Client: Here is my target, an SRPBCC family protein from the pseudomallei group: MSSSSRVHRKRLSWRTAASDHARSGGLPLAGAPPAPPPSKRDLRMKQQRIEIAEEFDAPVHQVFRFFSEHENLKSIFSPAKIRRISDGEPARNGVGSAREMRVPGAPPFVETVTAYQENELIEYRITRGSPLRDHLGVMRFVPIDEHRTYFHYVITFEGKVPFVAPVVRHVLEGSIRRGLGKVATRRLWG

And here is the starting minibinder: DDEELRERAIRLLRRFLRDIRDHNDDHDDDDVRDSAGRLFRLLKDDGSEEDIEAIAQALALIV

Co-folded model of the target and the binder:
């Protein structure tokens, strides 16, 4: 009753693009040995997954425009300072566009948009300076009607060292959920 | 400076542990708490300098 600012999560069946990026270990070929025995691979945690679903009271083009602008993402990745460092082609915020992320006390890293479908999809990866392995972020947008948008945001990654990835997932998810709540409550889309 | 980075990582981890303890509505809190405890021991008990730096860099993502 008193804490209903969080949108109720709907359990919708999703068709995720390329959901199985990890290949099953292939059979070794004769004369071509498989990868060496696991060493740091066993110490790396399972892939972490943040999955957030929200319903926003705004038309899809407003929600999409807000999240497509790189520097608006400071609203959900506080206290990171974010600066656009390259444009995409053909859309300025589309594929190839990139942002530098600066968090106090850490080296900067770069996130680059790798897929972009206007009003439907933004996909990005850390392409430089990554403190994580295999990071992928995917935002999907679906109009519920002319005035409301379903927003689905998945982030996956692994740690480079043991035990770090679950801590990162927990804190990052909490921060993003709080930021999304503020964006929706304050209606920052315009 | 590796020592300053280590100390920052310890402070961040303590803040994260307090935040985890205060928020009980996550079903995998035990796994996260265990991971944080193991990280804390690595940082305090002489994890390699490479491991300490990698941990600190990853934790800095989520300041």
């Amino acid at each position: 009753m008193s804490s209903s600012s969080r949108v109720h999560r709907k359990r919708l069946s999703w068709r995720t693009a390329a959901s199985d990026h990890a290949r099953s270990g292939g059979l070794p070929l004769a004369g071509a040995p498989p990868a060496p025995p696991p060493s740091k691979r066993d110490l790396r945690m399972k892939q972490q997954r943040i999955e957030i679903a929200e319903e926003f009271d705004a038309p899809v083009h407003q929600v999409f425009r807000f999240f497509s602008e790189h520097e608006n993402l400071k609203s959900i990745f506080s206290p990171a300072k974010i600066r656009r460092i390259s444009d995409g082609e053909p859309a300025r915020n589309g594929v190839g566009s990139a942002r530098e992320m600066r968090v106090p006390g850490a080296p900067p890293f770069v996130e680059t948009v790798t897929a972009y479908q206007e009003n439907e999809l933004i996909e990005y990866r850390i392409t430089r300076g990554s403190p994580l392995r295999d990071h992928l972020g995917v935002m999907r947008f679906v109009p519920i009607d002319e005035h409301r948008t379903y927003f689905h945001y998945v982030i996956t990654f692994e740690g480079k060292v043991p035990f770090v990835a679950p801590v990162v997932r927990h804190v990052l998810e909490g921060s993003i959920r709080r930021g999304l709540g503020k964006v929706a409550t304050r209606r920052l889309w315009g | 400076d590796d020592e300053e980075l280590r100390e920052r990582a310890i402070r961040l981890l303590r803040r994260f542990l307090r935040d985890i303890r205060d928020h009980n509505d996550d079903h995998d809190d035990d796994d996260v708490r265990d991971s944080a405890g193991r990280l804390f021991r690595l940082l305090k008990d002489d994890g390699s300098e490479e491991d300490i730096e990698a941990i600190a860099q990853a934790l800095a993502l989520i300041v």

Where do they meet?

Consultant: Mostly at a hydrophobic stretch of the target from Val161 to Leu172, with the target's Phe109 and Pro131 alongside. The binder's second and third helices supply most of the contact. Every structure and binding effect I describe is inferred by computation, not observed.

Client: How does Ala58Met + Val63His affect affinity?

Consultant: No discernible effect is predicted. Ala58 touches the target's Val164, and methionine extends that to Gly159, Lys160 and Val161, while binder position 63 stays peripheral. Contacts lost elsewhere may offset the gain. The parent sequence, our best so far, stays.

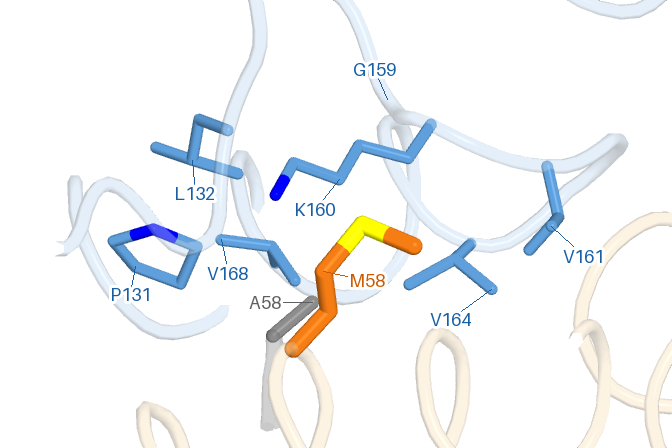
Ala58Met near the target's Lys160, Val161 and Val164, with the old side chain gray, the new one orange and target residues blue. Dashes in these pictures mark polar contacts in a single prediction; only those that persist from model to model count as bonds in the text.

Client: Does Ser35Ile + Ile55Phe enhance binding?

Consultant: No, predicted binding falls, and the variant has no reliable placement. In the parent sequence, Ser35 rests against the target's Phe163 and Pro166, and Ile55 grazes its Val161 and Val164. Either larger side chain might crowd the fit.

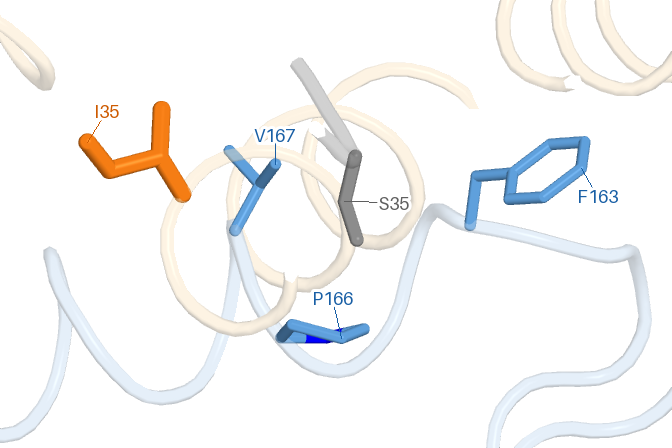
Ser35Ile, overlaid on the parent pose, beside the target's Phe163 and Pro166.

Client: Is Ser35Glu + Leu39Arg expected to increase affinity?

Consultant: No, a decrease is expected, again without a dependable pose. Leu39 normally lies against the target's Phe163, Val164 and Val167. Both swaps bring charge to a greasy surface, which probably compensates poorly for the water they must shed.

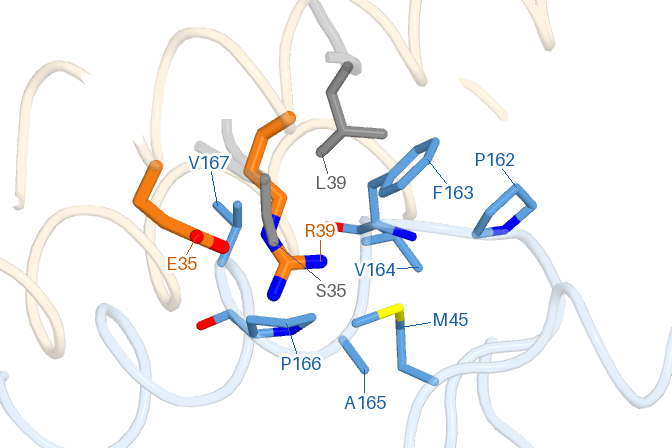
Ser35Glu + Leu39Arg, overlaid on the parent pose, near the target's Phe163, Val164 and Pro166.

Client: Is the Leu42Met variant going to bind worse?

Consultant: No, better in the prediction, so it becomes the parent sequence. Both side chains only brush the target's Phe163, so the benefit may be indirect: the binder's Val32 now reaches the target's Val167, and its Asp51 reaches Val161.

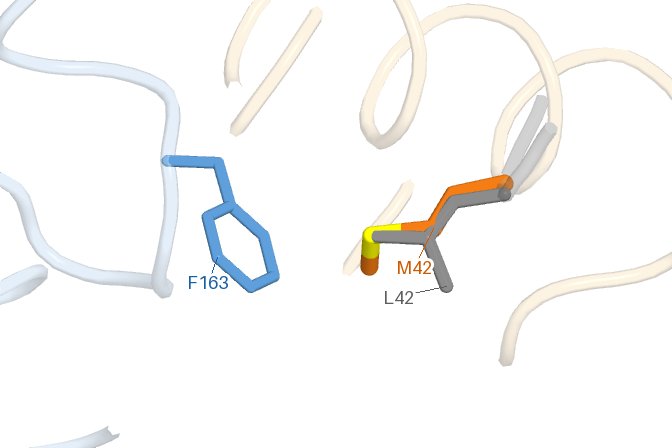
Leu42Met beside the target's Phe163.

Client: Is Ile20Asn + Asp31Tyr + Ser35Trp likely to make the binder stickier?

Consultant: No, it is predicted to be far less sticky, with no trustworthy pose. Asp31 has no lasting contact to lose, but Ile20 lies against the target's His170. Making that contact polar could hurt, as could forcing tryptophan into serine's space.

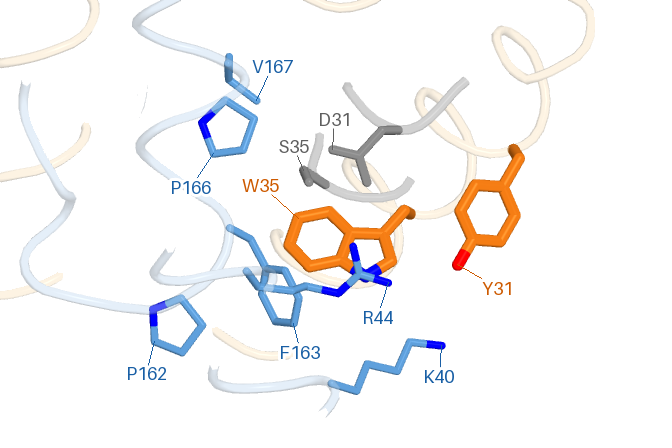
Asp31Tyr and Ser35Trp, overlaid on the parent pose, near the target's Phe163 and Pro166.

Client: What does Val32Ser do to affinity?

Consultant: Predicted affinity drops sharply, and the pose becomes uncertain. Valine nestles against the target's Pro166, Val167 and His170. Serine is smaller and polar, and its hydroxyl may be poorly satisfied there.

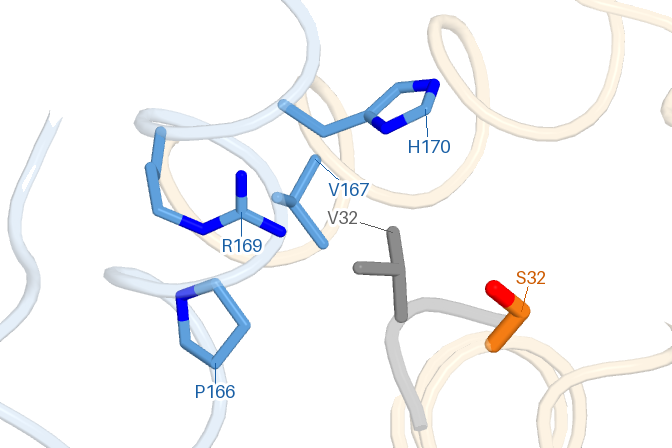
Val32Ser, overlaid on the parent pose, near the target's Pro166, Val167 and His170.

Client: Does Asp31Glu + Gln57Asp enhance binding?

Consultant: Yes, modelled binding improves, and both swaps carry forward. Glu31 still has no steady partner. Asp57, like the glutamine, skims the target's Pro107 and Pro131, adding Ala106. The binder's Arg8 also gains a hydrogen bond to the target's Gly105 backbone, which may help, though neither swap can be credited alone.

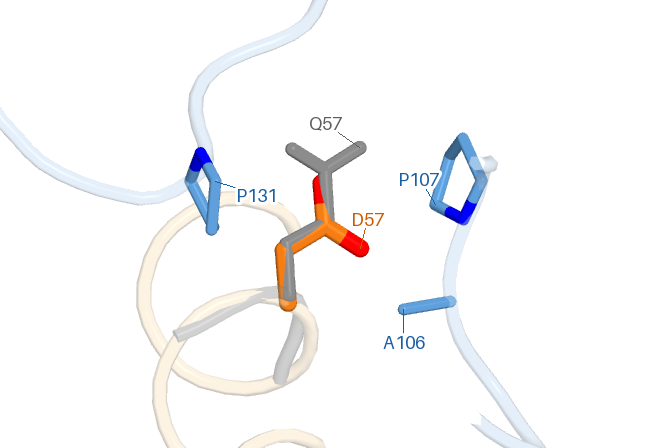
Gln57Asp beside the target's Ala106, Pro107 and Pro131.

Client: Should Ser35Ile + Asp51Val + Ala60Val increase affinity?

Consultant: No, a large decrease is expected. Ile35 keeps the target's Phe163 and Pro166, Val51 keeps its Val161, and Val60 adds its Val103 to Ala106. These contacts don't explain the loss, although every variant replacing Ser35 has fared worse.

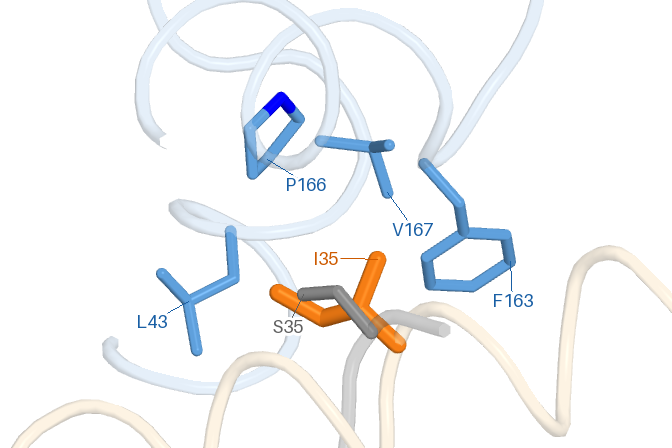
Ser35Ile beside the target's Phe163 and Pro166.

Client: Will Arg8Trp + Ala58Lys bind worse?

Consultant: Yes, far worse by prediction, with no convincing placement. Tryptophan cannot reproduce arginine's reach and hydrogen bonding toward the target's Gly105 backbone, and lysine puts charge where alanine meets the target's Val164. Either could be responsible.

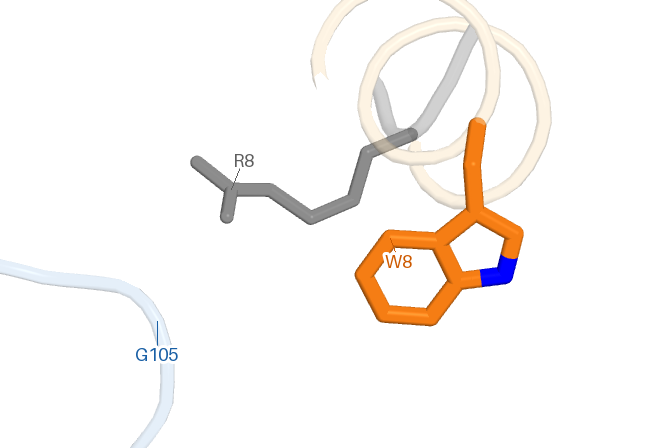
Arg8Trp, overlaid on the parent pose, near the target's Gly105.

Client: Is Asp30Pro likely to be stickier?

Consultant: No, the prediction is essentially unchanged, so the parent sequence stays. Neither residue holds a contact with the target, and proline is often tolerated near the start of a helix, as here.

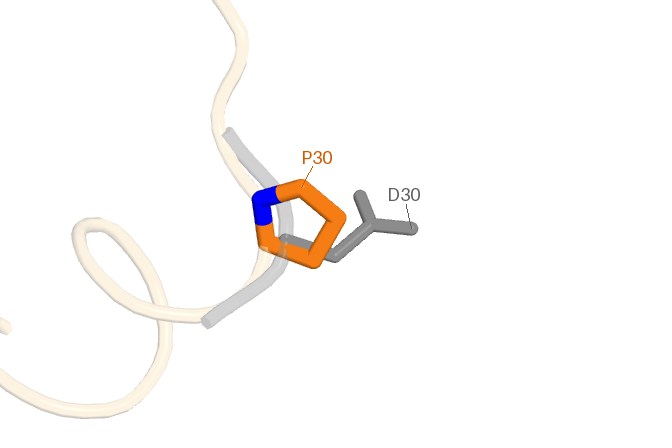
Asp30Pro, with no target residue close enough to draw.

Client: How does affinity respond to Arg38Glu + Ala54Ile + Leu61Phe?

Consultant: Predicted affinity rises greatly, making this the parent sequence. Glu38 keeps the target's Phe163 and adds a salt bridge to its Lys40. Alanine at 54 only skirts the target's Lys160 and Val161, whereas isoleucine sits against both and Pro131. Phe61 keeps the target's Phe109, trading Pro131 and Leu132 for Val103.

The binder's Glu31 also pairs with the target's Lys46, while Met42, Ala58 and Leu59 give up contacts. Fuller hydrophobic packing and complementary charge plausibly both contribute, but no swap is isolated.

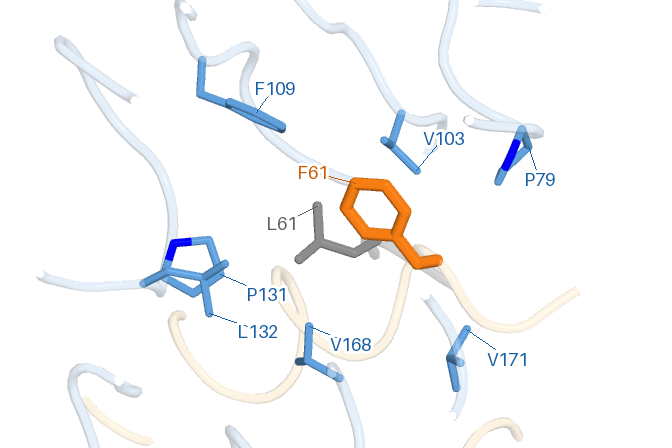
Leu61Phe among the target's Val103, Phe109 and Pro131.

Client: Does Val32Ala enhance binding?

Consultant: Yes, computed binding improves, and the swap is kept. Alanine lets go of the target's Pro166 but retains His170, which the binder's Asp29 now also lies against. The binder's Leu59 replaces Leu39 against the target's Val167. Since serine fared badly in an earlier parent sequence, I infer that this position tolerates shrinking provided it stays nonpolar.

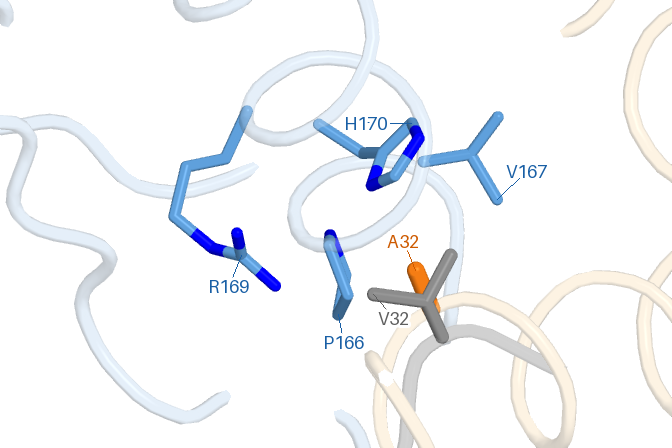
Val32Ala near the target's Pro166 and His170.

Client: Would you expect Glu7Arg + Asp29Val + Ala58Val to increase affinity?

Consultant: No, I expect a steep decrease. Binder position 7 has no steady contact either way. Valine at 29 forfeits aspartate's salt bridge to the target's Arg169 and hydrogen bond to His170, although the binder's Asp28 takes over the bridge. Position 58 moves from the target's Pro131 to Val164. The lost polar contacts or the bulkier Val58 could be to blame.

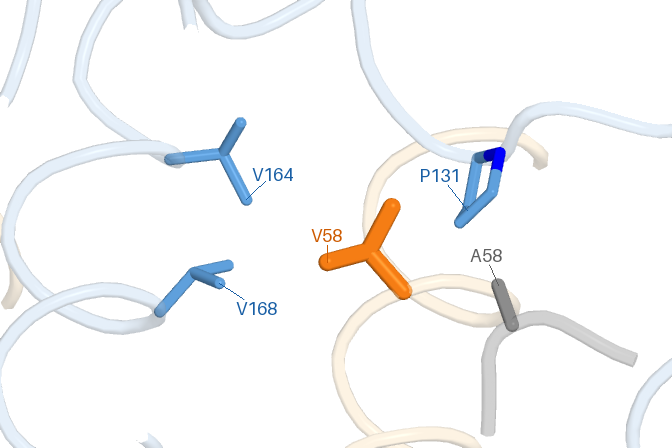
Ala58Val near the target's Pro131 and Val164.

Client: Is Asp30Pro + Ala58Val going to bind worse?

Consultant: Yes, much worse in the prediction. Pro30 still has no partner and was neutral earlier, so suspicion falls on Val58. It adds the target's Val164 to Pro131, but the binder's Ile54 loses Pro131 and Lys160, and its Asp57 loses Ala106. Branching close to the backbone may disturb this helix's fit in a way flexible methionine does not.

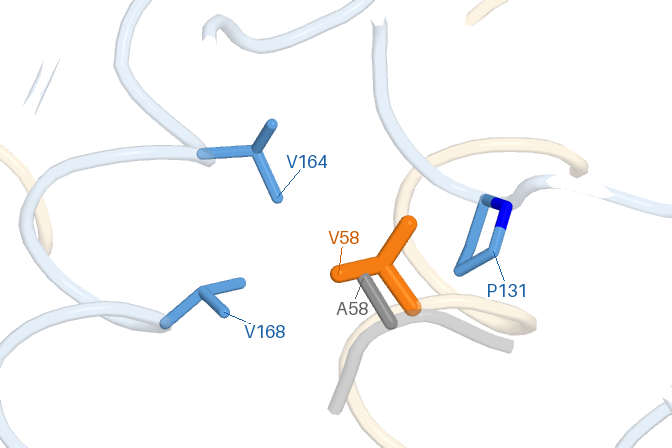
Ala58Val beside the target's Pro131 and Val164.

Client: Is Asp51Glu + Asp57Arg likely to be stickier?

Consultant: No, far less sticky is the prediction. Glu51 keeps the target's Val161, but of aspartate's partners Ala106, Pro107 and Pro131, Arg57 retains only Pro107. The pose shifts, separating the binder's Ile54 from the target's Pro131 and its Phe61 from Val103. The long, positive arginine seems the likelier cause.

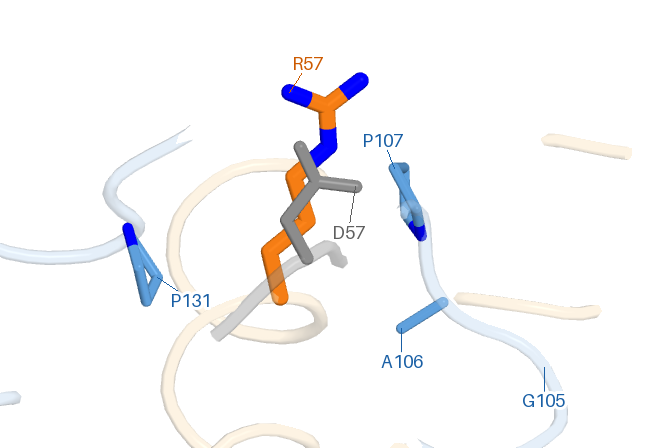
Asp57Arg near the target's Ala106, Pro107 and Pro131.

Client: Which design comes out best?

Consultant: The one carrying Asp31Glu + Val32Ala + Arg38Glu + Leu42Met + Ala54Ile + Gln57Asp + Leu61Phe. It is predicted to bind far better than the start, with a confidently modelled interface: DDEELRERAIRLLRRFLRDIRDHNDDHDDDEARDSAGELFRMLKDDGSEEDIEIIADALAFIV

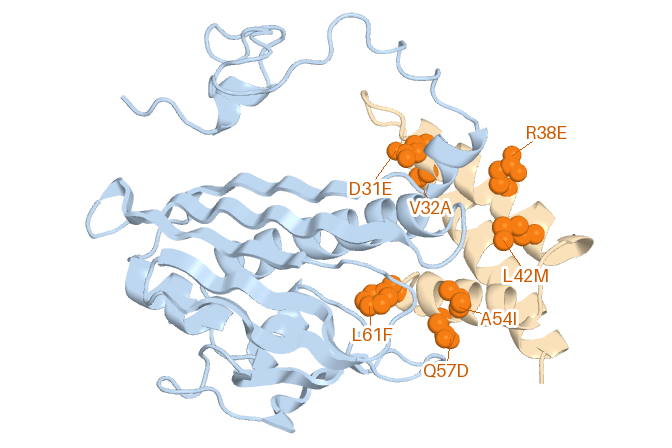
The final complex, with the target pale blue, the binder pale orange and side chains that differ from the start as orange spheres.

Client: So what does this target want from a binder?

Consultant: The predictions favor a hydrophobic center. The binder's Phe16, Leu39, Ile55, Leu59 and Ile62 cover the target's stretch from Val161 to Val171, with Ile20 against His170. Ile54 spans the target's Pro131 and Val161, and aromatic Phe61 meets its Val103 and Phe109. Small side chains suit binder positions 32, 35 and 58, here alanine, serine and alanine.

Around the rim, the predictions favor acids: Asp29 facing the target's Arg169 and His170, Glu31 facing its Lys46 and Gln48, and short Asp57 beside its Pro107. Glu38 and Met42 belong to improved variants too, though Glu38's salt bridge is absent from the final model. The binder's Arg8 hydrogen-bonds to the target's backbone, finally at Pro104.

They disfavor serine at binder position 32 and probably valine at 58. With less certainty, because those swaps come in combinations, avoid bulk or charge at 35 and positive charge at 39, 57 or 58.